Mutations at the interface of a nanobody with holo-[acyl-carrier-protein] synthase

The target is holo-[acyl-carrier-protein] synthase from Clostridiales bacterium UBA8960. The site spans several strands, their neighboring loops and part of a helix, and the binder is a 124-residue nanobody. All structures and binding effects described here are computed, not measured in a laboratory.

Target sequence: MFEEKGNNLQTIAGNFAAKEAISKSLGLGIRGYNFKDIEILRNSLGKPIVNTYNNLEQICIQYSVLEIKVSISHSDNYAVANAITITT

Starting nanobody: QVQLVESGGGLVQAGGSLRLSCAASRRISGVRNMAWFRQAPGKEREFVAKIRISLNITTYGDSVKGRFTISRDNAEYLVYLQMDSLKPEDTAVYYCAASRINVYELEPEDVTYWGQGTQVTVSS

Here is the predicted structure of the unmutated complex.
Amino acid sequence: MFEEKGNNLQTIAGNFAAKEAISKSLGLGIRGYNFKDIEILRNSLGKPIVNTYNNLEQICIQYSVLEIKVSISHSDNYAVANAITITT
Amino acid sequence: QVQLVESGGGLVQAGGSLRLSCAASRRISGVRNMAWFRQAPGKEREFVAKIRISLNITTYGDSVKGRFTISRDNAEYLVYLQMDSLKPEDTAVYYCAASRINVYELEPEDVTYWGQGTQVTVSS
Repeated sequence: MFEEKGNNLQTIAGNFAAKEAISKSLGLGIRGYNFKDIEILRNSLGKPIVNTYNNLEQICIQYSVLEIKVSISHSDNYAVANAITITT
Repeated sequence: QVQLVESGGGLVQAGGSLRLSCAASRRISGVRNMAWFRQAPGKEREFVAKIRISLNITTYGDSVKGRFTISRDNAEYLVYLQMDSLKPEDTAVYYCAASRINVYELEPEDVTYWGQGTQVTVSS
């Protein structure tokens, strides 16, 4: 079961950091999308999962993106994220 | 309410073939992967095969590679599993699965919808 994490300040900061990391992992040539096209979900064990939508999903299909992996670390005052894009 | 319905299971002799089908009870938006898992008595549910819908890329578990083929019908979200050269070790309940996420290696925890399963029994 996949559920979006709630909207507390720590979650919001983590999601923002993650979307920045994901954008960087997709490379500099990708344009024509916005942050709403990236969704960060959690599987039943709490693992972060990245889905892309709309124009960004079409770009990912064009570039044969198999998966975007993200890790997110939180503290009370900080969030840090890293992302890796996996292609064929 | 979405239901995945498997069909085509049954009893077959070793070396034989079966073709499983999976259909959704209604259109499912946002599905990224369709897959088959199986579970033998006393064992954990095991990945069998997956197809990534938009890329049409298939992957297989090591124990079935070269013997099983996953395919789909784009118009109806119908998914098939052709099982050739069946062995007694393939005896299990086979589950259709759908996932709404973009993952390359699909784990049971990544599955959004499960079918109820169909029994495949391979006799020696």

Numbering is sequential along each chain, not by an antibody scheme, and residues belong to the binder unless assigned to the target. Each variant is built on and compared with the current lead, initially the starting nanobody.

The first variant is R52->L/Y104->E/V111->L. R52 in CDR2 hydrogen-bonds to the backbone of target L66. In CDR3, Y104 rests against target L66 and makes a backbone hydrogen bond to target E67, while V111 has no stable contact. The predicted outcome is a large loss of affinity. No reliable complex emerges, so the responsible mutation cannot be identified.

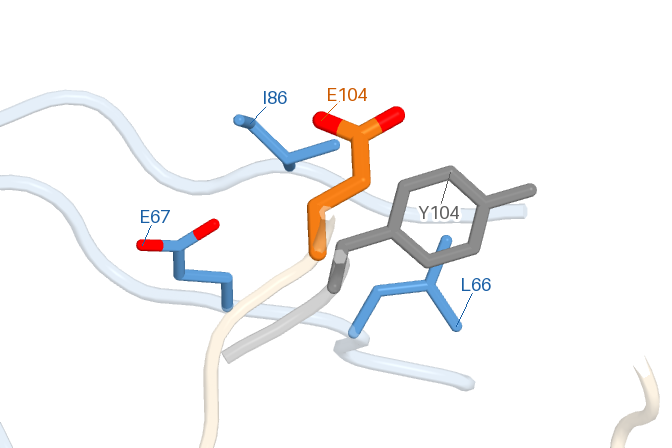
Y104->E near target L66, E67 and I86, with the old side chain gray, the new one orange and target residues blue. Only one of the repeated predictions is pictured each time, with dashes for its possible hydrogen bonds; some don't hold up in repeat predictions, and the text doesn't count them.

In R32->S/I57->H/V111->L, the CDR1 residue R32 starts with a salt bridge to target E57 and a hydrogen bond to the backbone of target T52, while I57 in CDR2 only grazes target L66 and T88. Against the current lead, predicted affinity falls sharply. The binder cannot be placed with confidence, and removing the salt bridge is one possible cause.

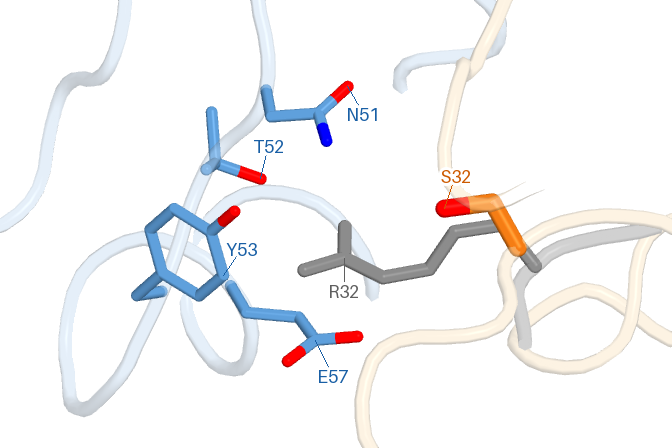
R32->S beside target N51, T52, Y53 and E57.

R32->P/L55->F/V111->I changes the same arginine, the noncontacting V111, and L55, which lies in CDR2 against the target's helix residue I61. Modelled engagement weakens greatly, leaving no dependable pose. Proline removes a charge and restricts the backbone, but its effect is not separated from the others.

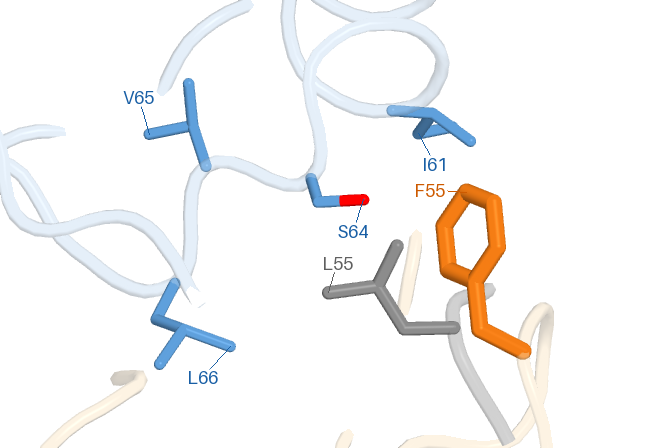
L55->F, overlaid on the earlier design's pose, with target I61, S64, V65 and L66.

V31->I/N102->L/Y104->D alters a CDR1 residue with no stable contact and two CDR3 residues. N102 makes a backbone hydrogen bond to target N51, and Y104 meets target L66 and E67. The computed verdict is a gain, and this variant becomes the current lead. Both backbone bonds persist, L102 adds packing against target L66, and I31 still has no stable contact. R32 gains contact with target N51, while R52 loses its hydrogen bond and V103 leaves target I49. The new leucine pairing may help, although no mutation is tested alone.

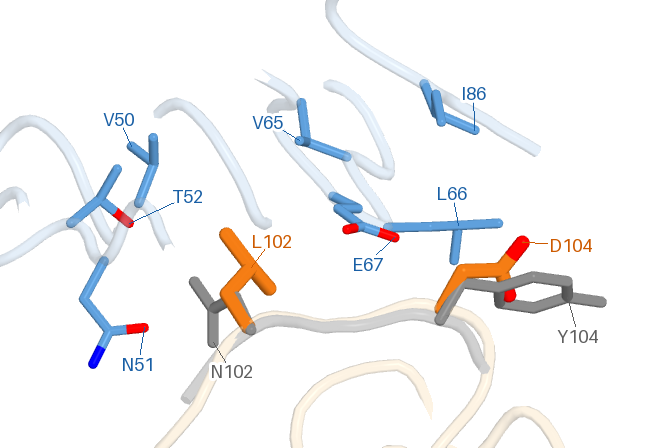
N102->L and Y104->D with target N51, L66 and E67.

R32->Y alone replaces the arginine that now touches target N51, T52 and E57. The prediction is a large loss of affinity, with no well-defined complex. In this background, the likely cost is leaving target E57 without its positive partner.

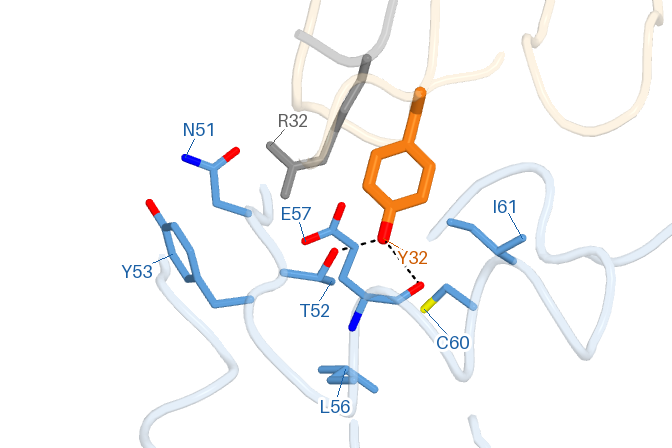
R32->Y among target N51, T52, Y53 and E57.

R100->A/D104->K/E109->F lies entirely in CDR3. R100 has a backbone bond to target N51, D104 meets target L66 and E67, and E109 brushes target S44 and L45. Relative to the current lead, the mutations lower predicted affinity. A100 and K104 keep the old contacts and F109 settles against target L45, so the contacts do not explain the decline.

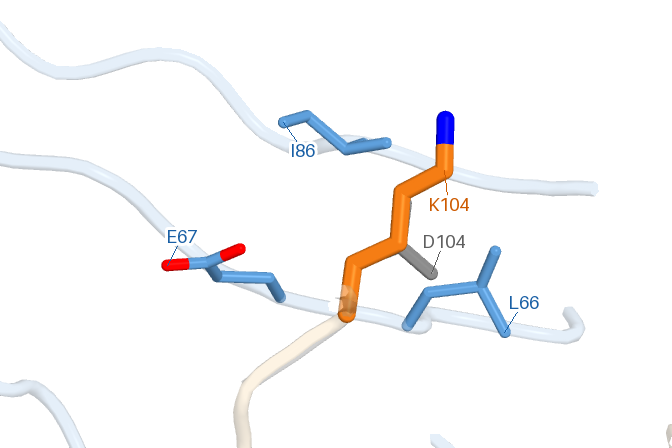
D104->K next to target L66, E67 and I86.

I101->T/L102->F/D104->S changes CDR3 residues touching target I49, N51 and L66, and L66 and E67, respectively. Predicted engagement drops steeply, and no credible pose remains. Reduced hydrophobic surface at position 101 may contribute.

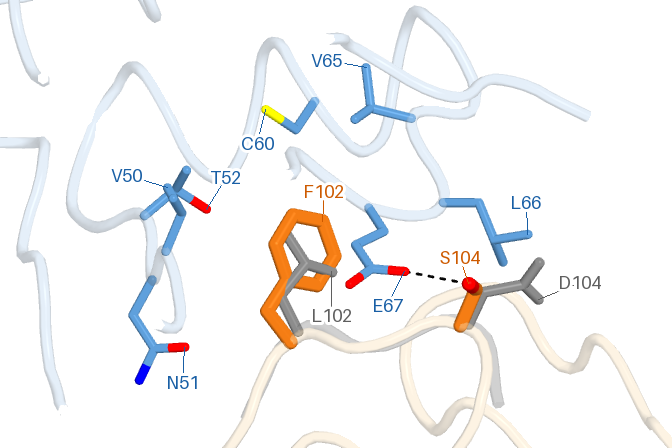
L102->F and D104->S with target N51, V65, L66 and E67.

L55->H replaces only the leucine nestled against target I61 and S64. The computed verdict is a large loss, and the binder's placement becomes uncertain. A polar ring probably suits the hydrophobic target I61 less well than leucine does.

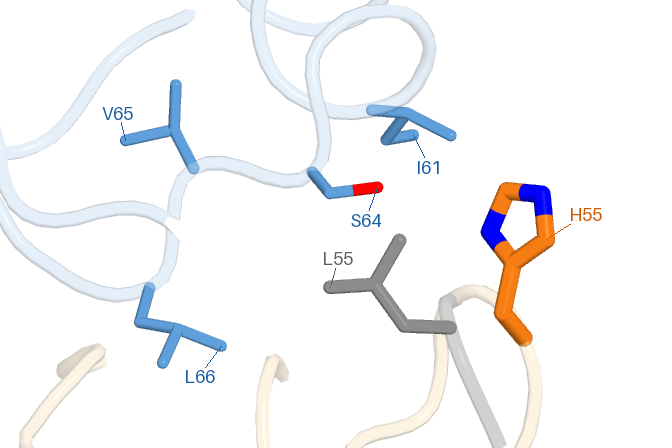
L55->H, overlaid on the earlier design's pose, near target I61 and S64.

I101->Y exchanges the isoleucine that contacts target I49. The predicted outcome is a large gain of affinity, making this variant the current lead. Y101 retains that contact, reaches target L41, R42 and N43, and hydrogen-bonds to the backbone of target R42. R52 and V103 recover their starting contacts, L102 shifts its packing from target L66 to N51, and R32 leaves target N51. The longer aromatic side chain, with its polar tip, appears to cover a surface that isoleucine cannot span.

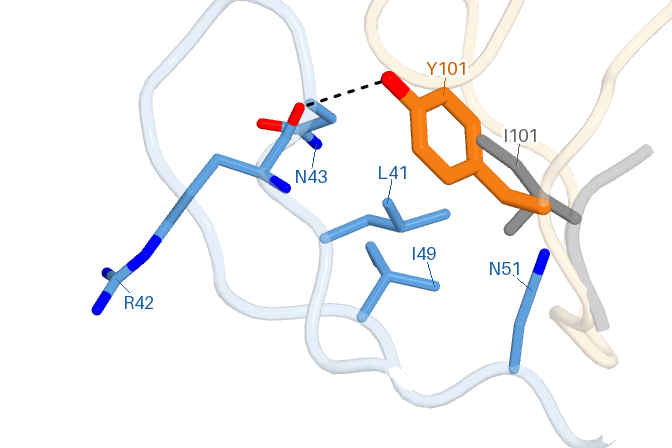
I101->Y with target L41, R42, N43 and I49.

L55->G/L102->N/D104->E alters residues lying against target I61, N51 and L66, respectively. With the current lead as the baseline, predicted affinity decreases. N102 and E104 preserve their positions' contacts, but G55 has no stable partner. S54 gains a hydrogen bond to target E57, and E109 loses a backbone bond to target S44. Lost packing against target I61 is a plausible cause.

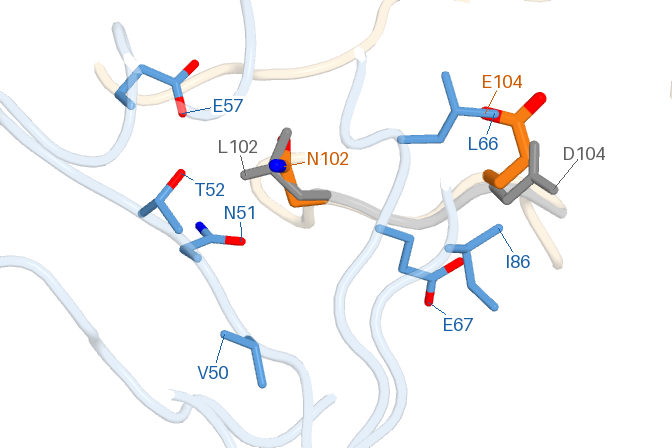
L102->N and D104->E beside target N51, L66 and E67.

In R32->H/R52->Y/V103->P, R32 initially holds target T52 and E57, R52 bonds to the backbone of target L66, and V103 touches target I49 and E67. Modelled engagement falls markedly, with no trustworthy complex. Losing two positive charges and constraining the CDR3 backbone could both matter.

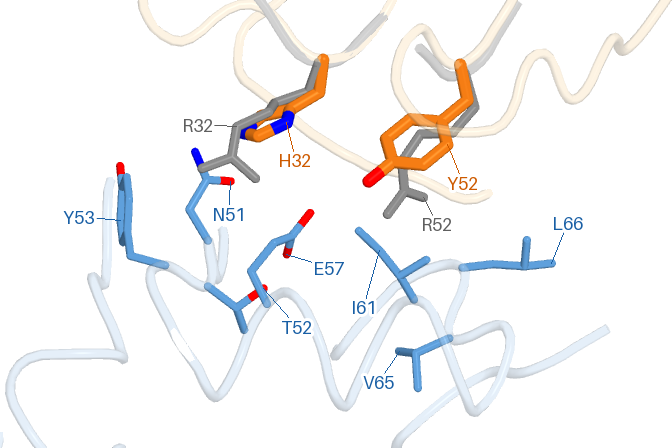
R32->H and R52->Y, overlaid on the earlier design's pose, with target T52, E57 and L66.

R32->K/R100->H/Y101->N changes the partner of target E57, the arginine touching target L41 and N51, and the tyrosine covering target L41, R42, N43 and I49. The computed verdict is a large loss. N101 reaches only target I49, and H100 loses target L41. K32 touches target E57, but the salt bridge passes to R52. The smaller footprint at position 101 probably contributes.

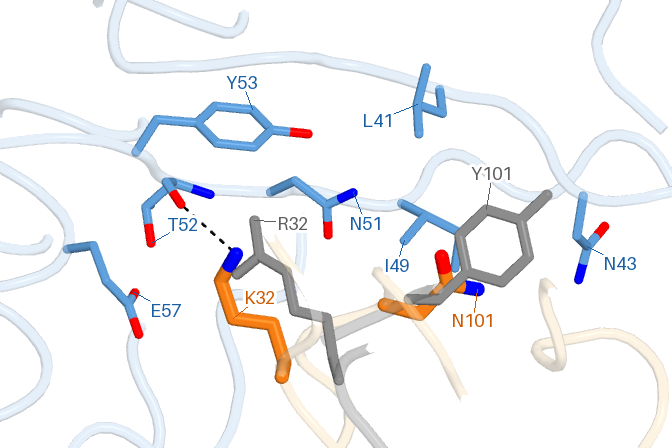
Y101->N and R32->K with target L41, N43, I49, T52 and E57.

Y101->D changes that broadly contacting tyrosine alone. A large loss of affinity is predicted, and no reliable pose is found. Aspartate is likely too short and too polar to cover target L41 and I49.

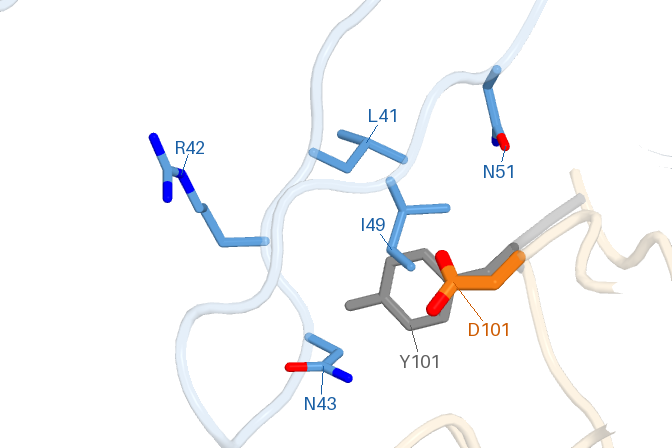
Y101->D, overlaid on the earlier design's pose, near target L41, R42, N43 and I49.

In G30->K/R32->Y/D104->N, G30 in CDR1 starts without a stable contact, R32 holds target T52 and E57, and D104 meets target L66 and E67. The mutations raise predicted affinity over the current lead, and all three are carried forward. K30 forms a salt bridge with target E57, bonds to the backbone of target T52 and lies against target Y53. Y32 touches target N51 and hydrogen-bonds to target T52 and E57, while N104 adds packing against target E67. D110 gains a salt bridge to target K47 and L102 returns to target L66, although R52 loses its bond to target L66 and Y101 leaves target R42. Since R32->Y alone was unfavorable in an earlier lead, K30 plausibly makes tyrosine acceptable by supplying the missing charge.

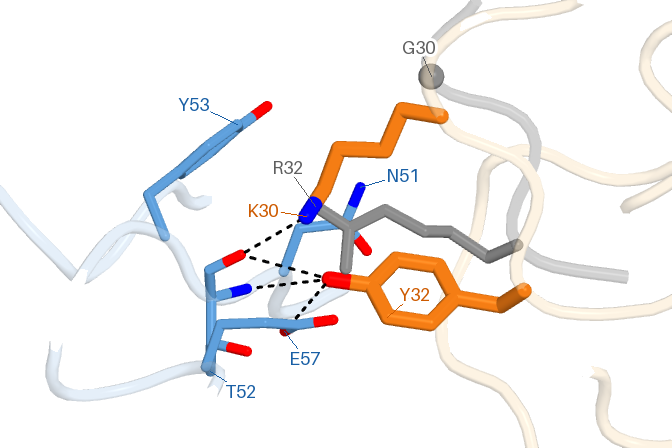
R32->Y and G30->K with target N51, T52, Y53 and E57.

Y32->L/R100->L/Y101->Q replaces the tyrosine at target N51, T52 and E57, the arginine with a backbone bond to target N51, and the tyrosine on target L41, N43 and I49. Predicted engagement weakens greatly, and the complex is poorly defined. Removing two well-connected rings is a likely reason.

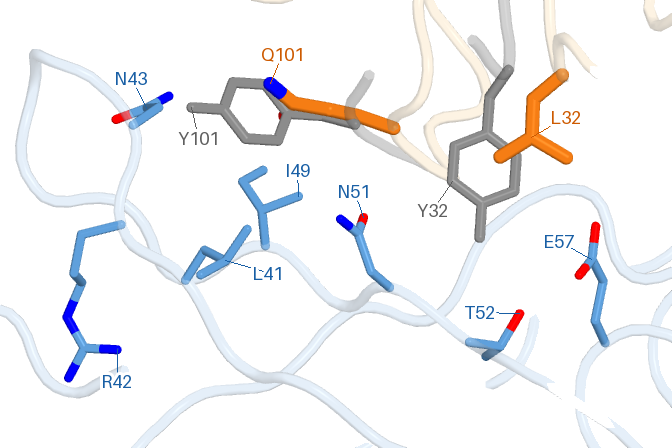
Y101->Q and Y32->L with target L41, N43, I49, N51 and E57.

K30->N/L55->G/V103->S alters all three CDRs, where K30 holds target T52, Y53 and E57, L55 meets target I61 and S64, and V103 meets target I49 and E67. The computed verdict is a large loss. N30 has no stable contact, and G55 and S103 only skim the surface. R52 and S54 pick up polar contacts with target E57, which apparently cannot compensate.

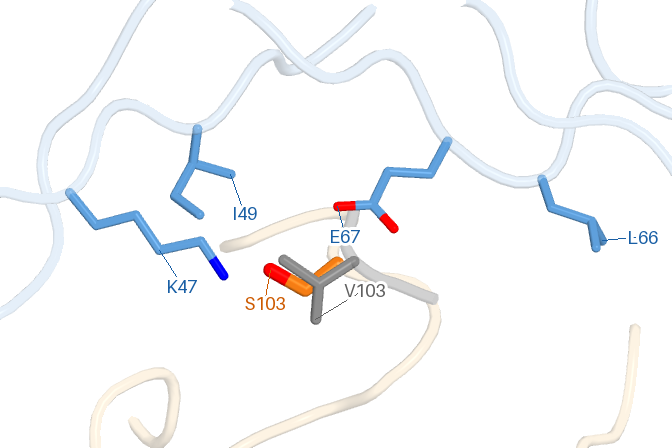
V103->S near target K47, I49, L66 and E67.

L102->W/V103->Q/E109->Y changes residues touching target N51 and L66, I49 and E67, and S44 and L45, respectively. The predicted outcome is a loss of affinity. W102 reaches target C60 and bonds to the backbone of target V65 and L66, and Y109 keeps the old contacts. However, Q103 leaves target I49 and K30 loses its bond to target T52. These losses may outweigh the additions, although the contacts give no clear answer.

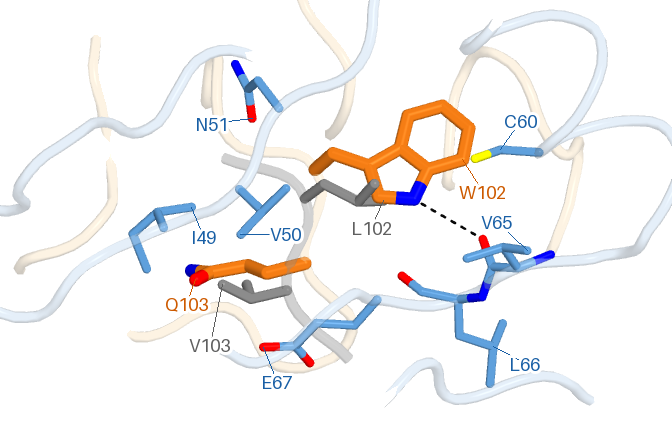
L102->W and V103->Q with target I49, N51, C60, L66 and E67.

Y101->E replaces only the ring lying over target L41, N43 and I49. Compared with the current lead, predicted affinity is far lower. E101 retains just target I49, and E109 loses its backbone bond to target S44. As with aspartate, a carboxylate seems a poor match for this partly hydrophobic patch.

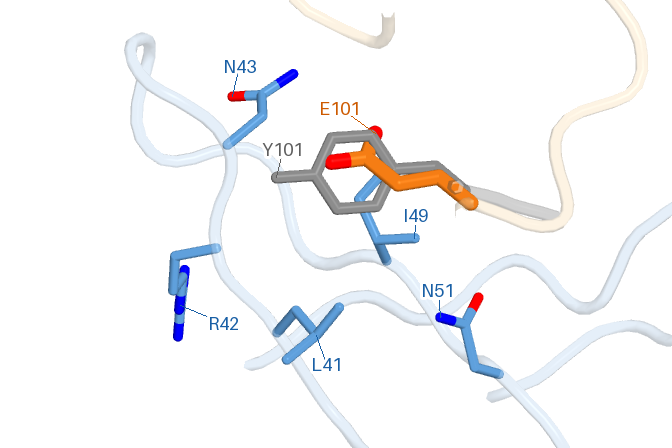
Y101->E beside target L41, R42, N43 and I49.

The best design overall is G30->K/V31->I/R32->Y/I101->Y/N102->L/Y104->N. Its modelled interface is confident, and it is predicted to bind far better than the starting nanobody.

Final sequence: QVQLVESGGGLVQAGGSLRLSCAASRRISKIYNMAWFRQAPGKEREFVAKIRISLNITTYGDSVKGRFTISRDNAEYLVYLQMDSLKPEDTAVYYCAASRYLVNELEPEDVTYWGQGTQVTVSS

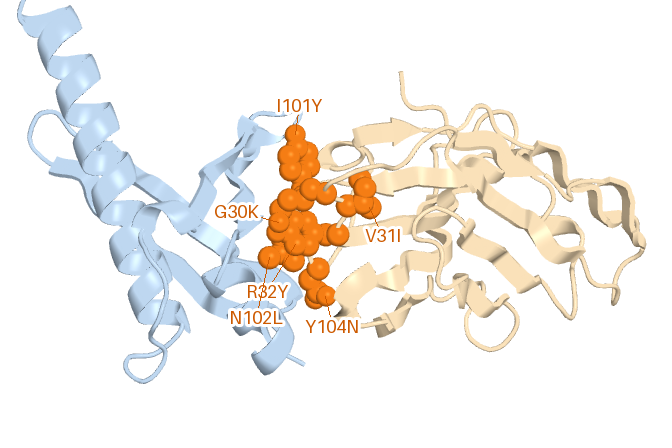
The final complex, with the target pale blue, the binder pale orange and side chains that differ from the start as orange spheres.

The predictions favor a CDR3 held by backbone hydrogen bonds from positions 100 and 102 to target N51 and from position 104 to target E67. The clearest side-chain preference is tyrosine at 101, covering target L41, N43 and I49. Moderate hydrophobic residues at 102 and 103 appear to suit target L66 and I49, though that evidence comes from combined mutations. Position 104 keeps its backbone bond with varied side chains, and E109 and D110 extend the interface to target N43, S44, L45 and K47.

At the helix, the predictions favor leucine at 55 against target I61 and a positive CDR1 residue paired with target E57, either R32 or K30 alongside Y32. They disfavor acidic or small polar residues at 101, histidine and probably glycine at 55, and removal of the CDR1 salt bridge without a replacement in that loop.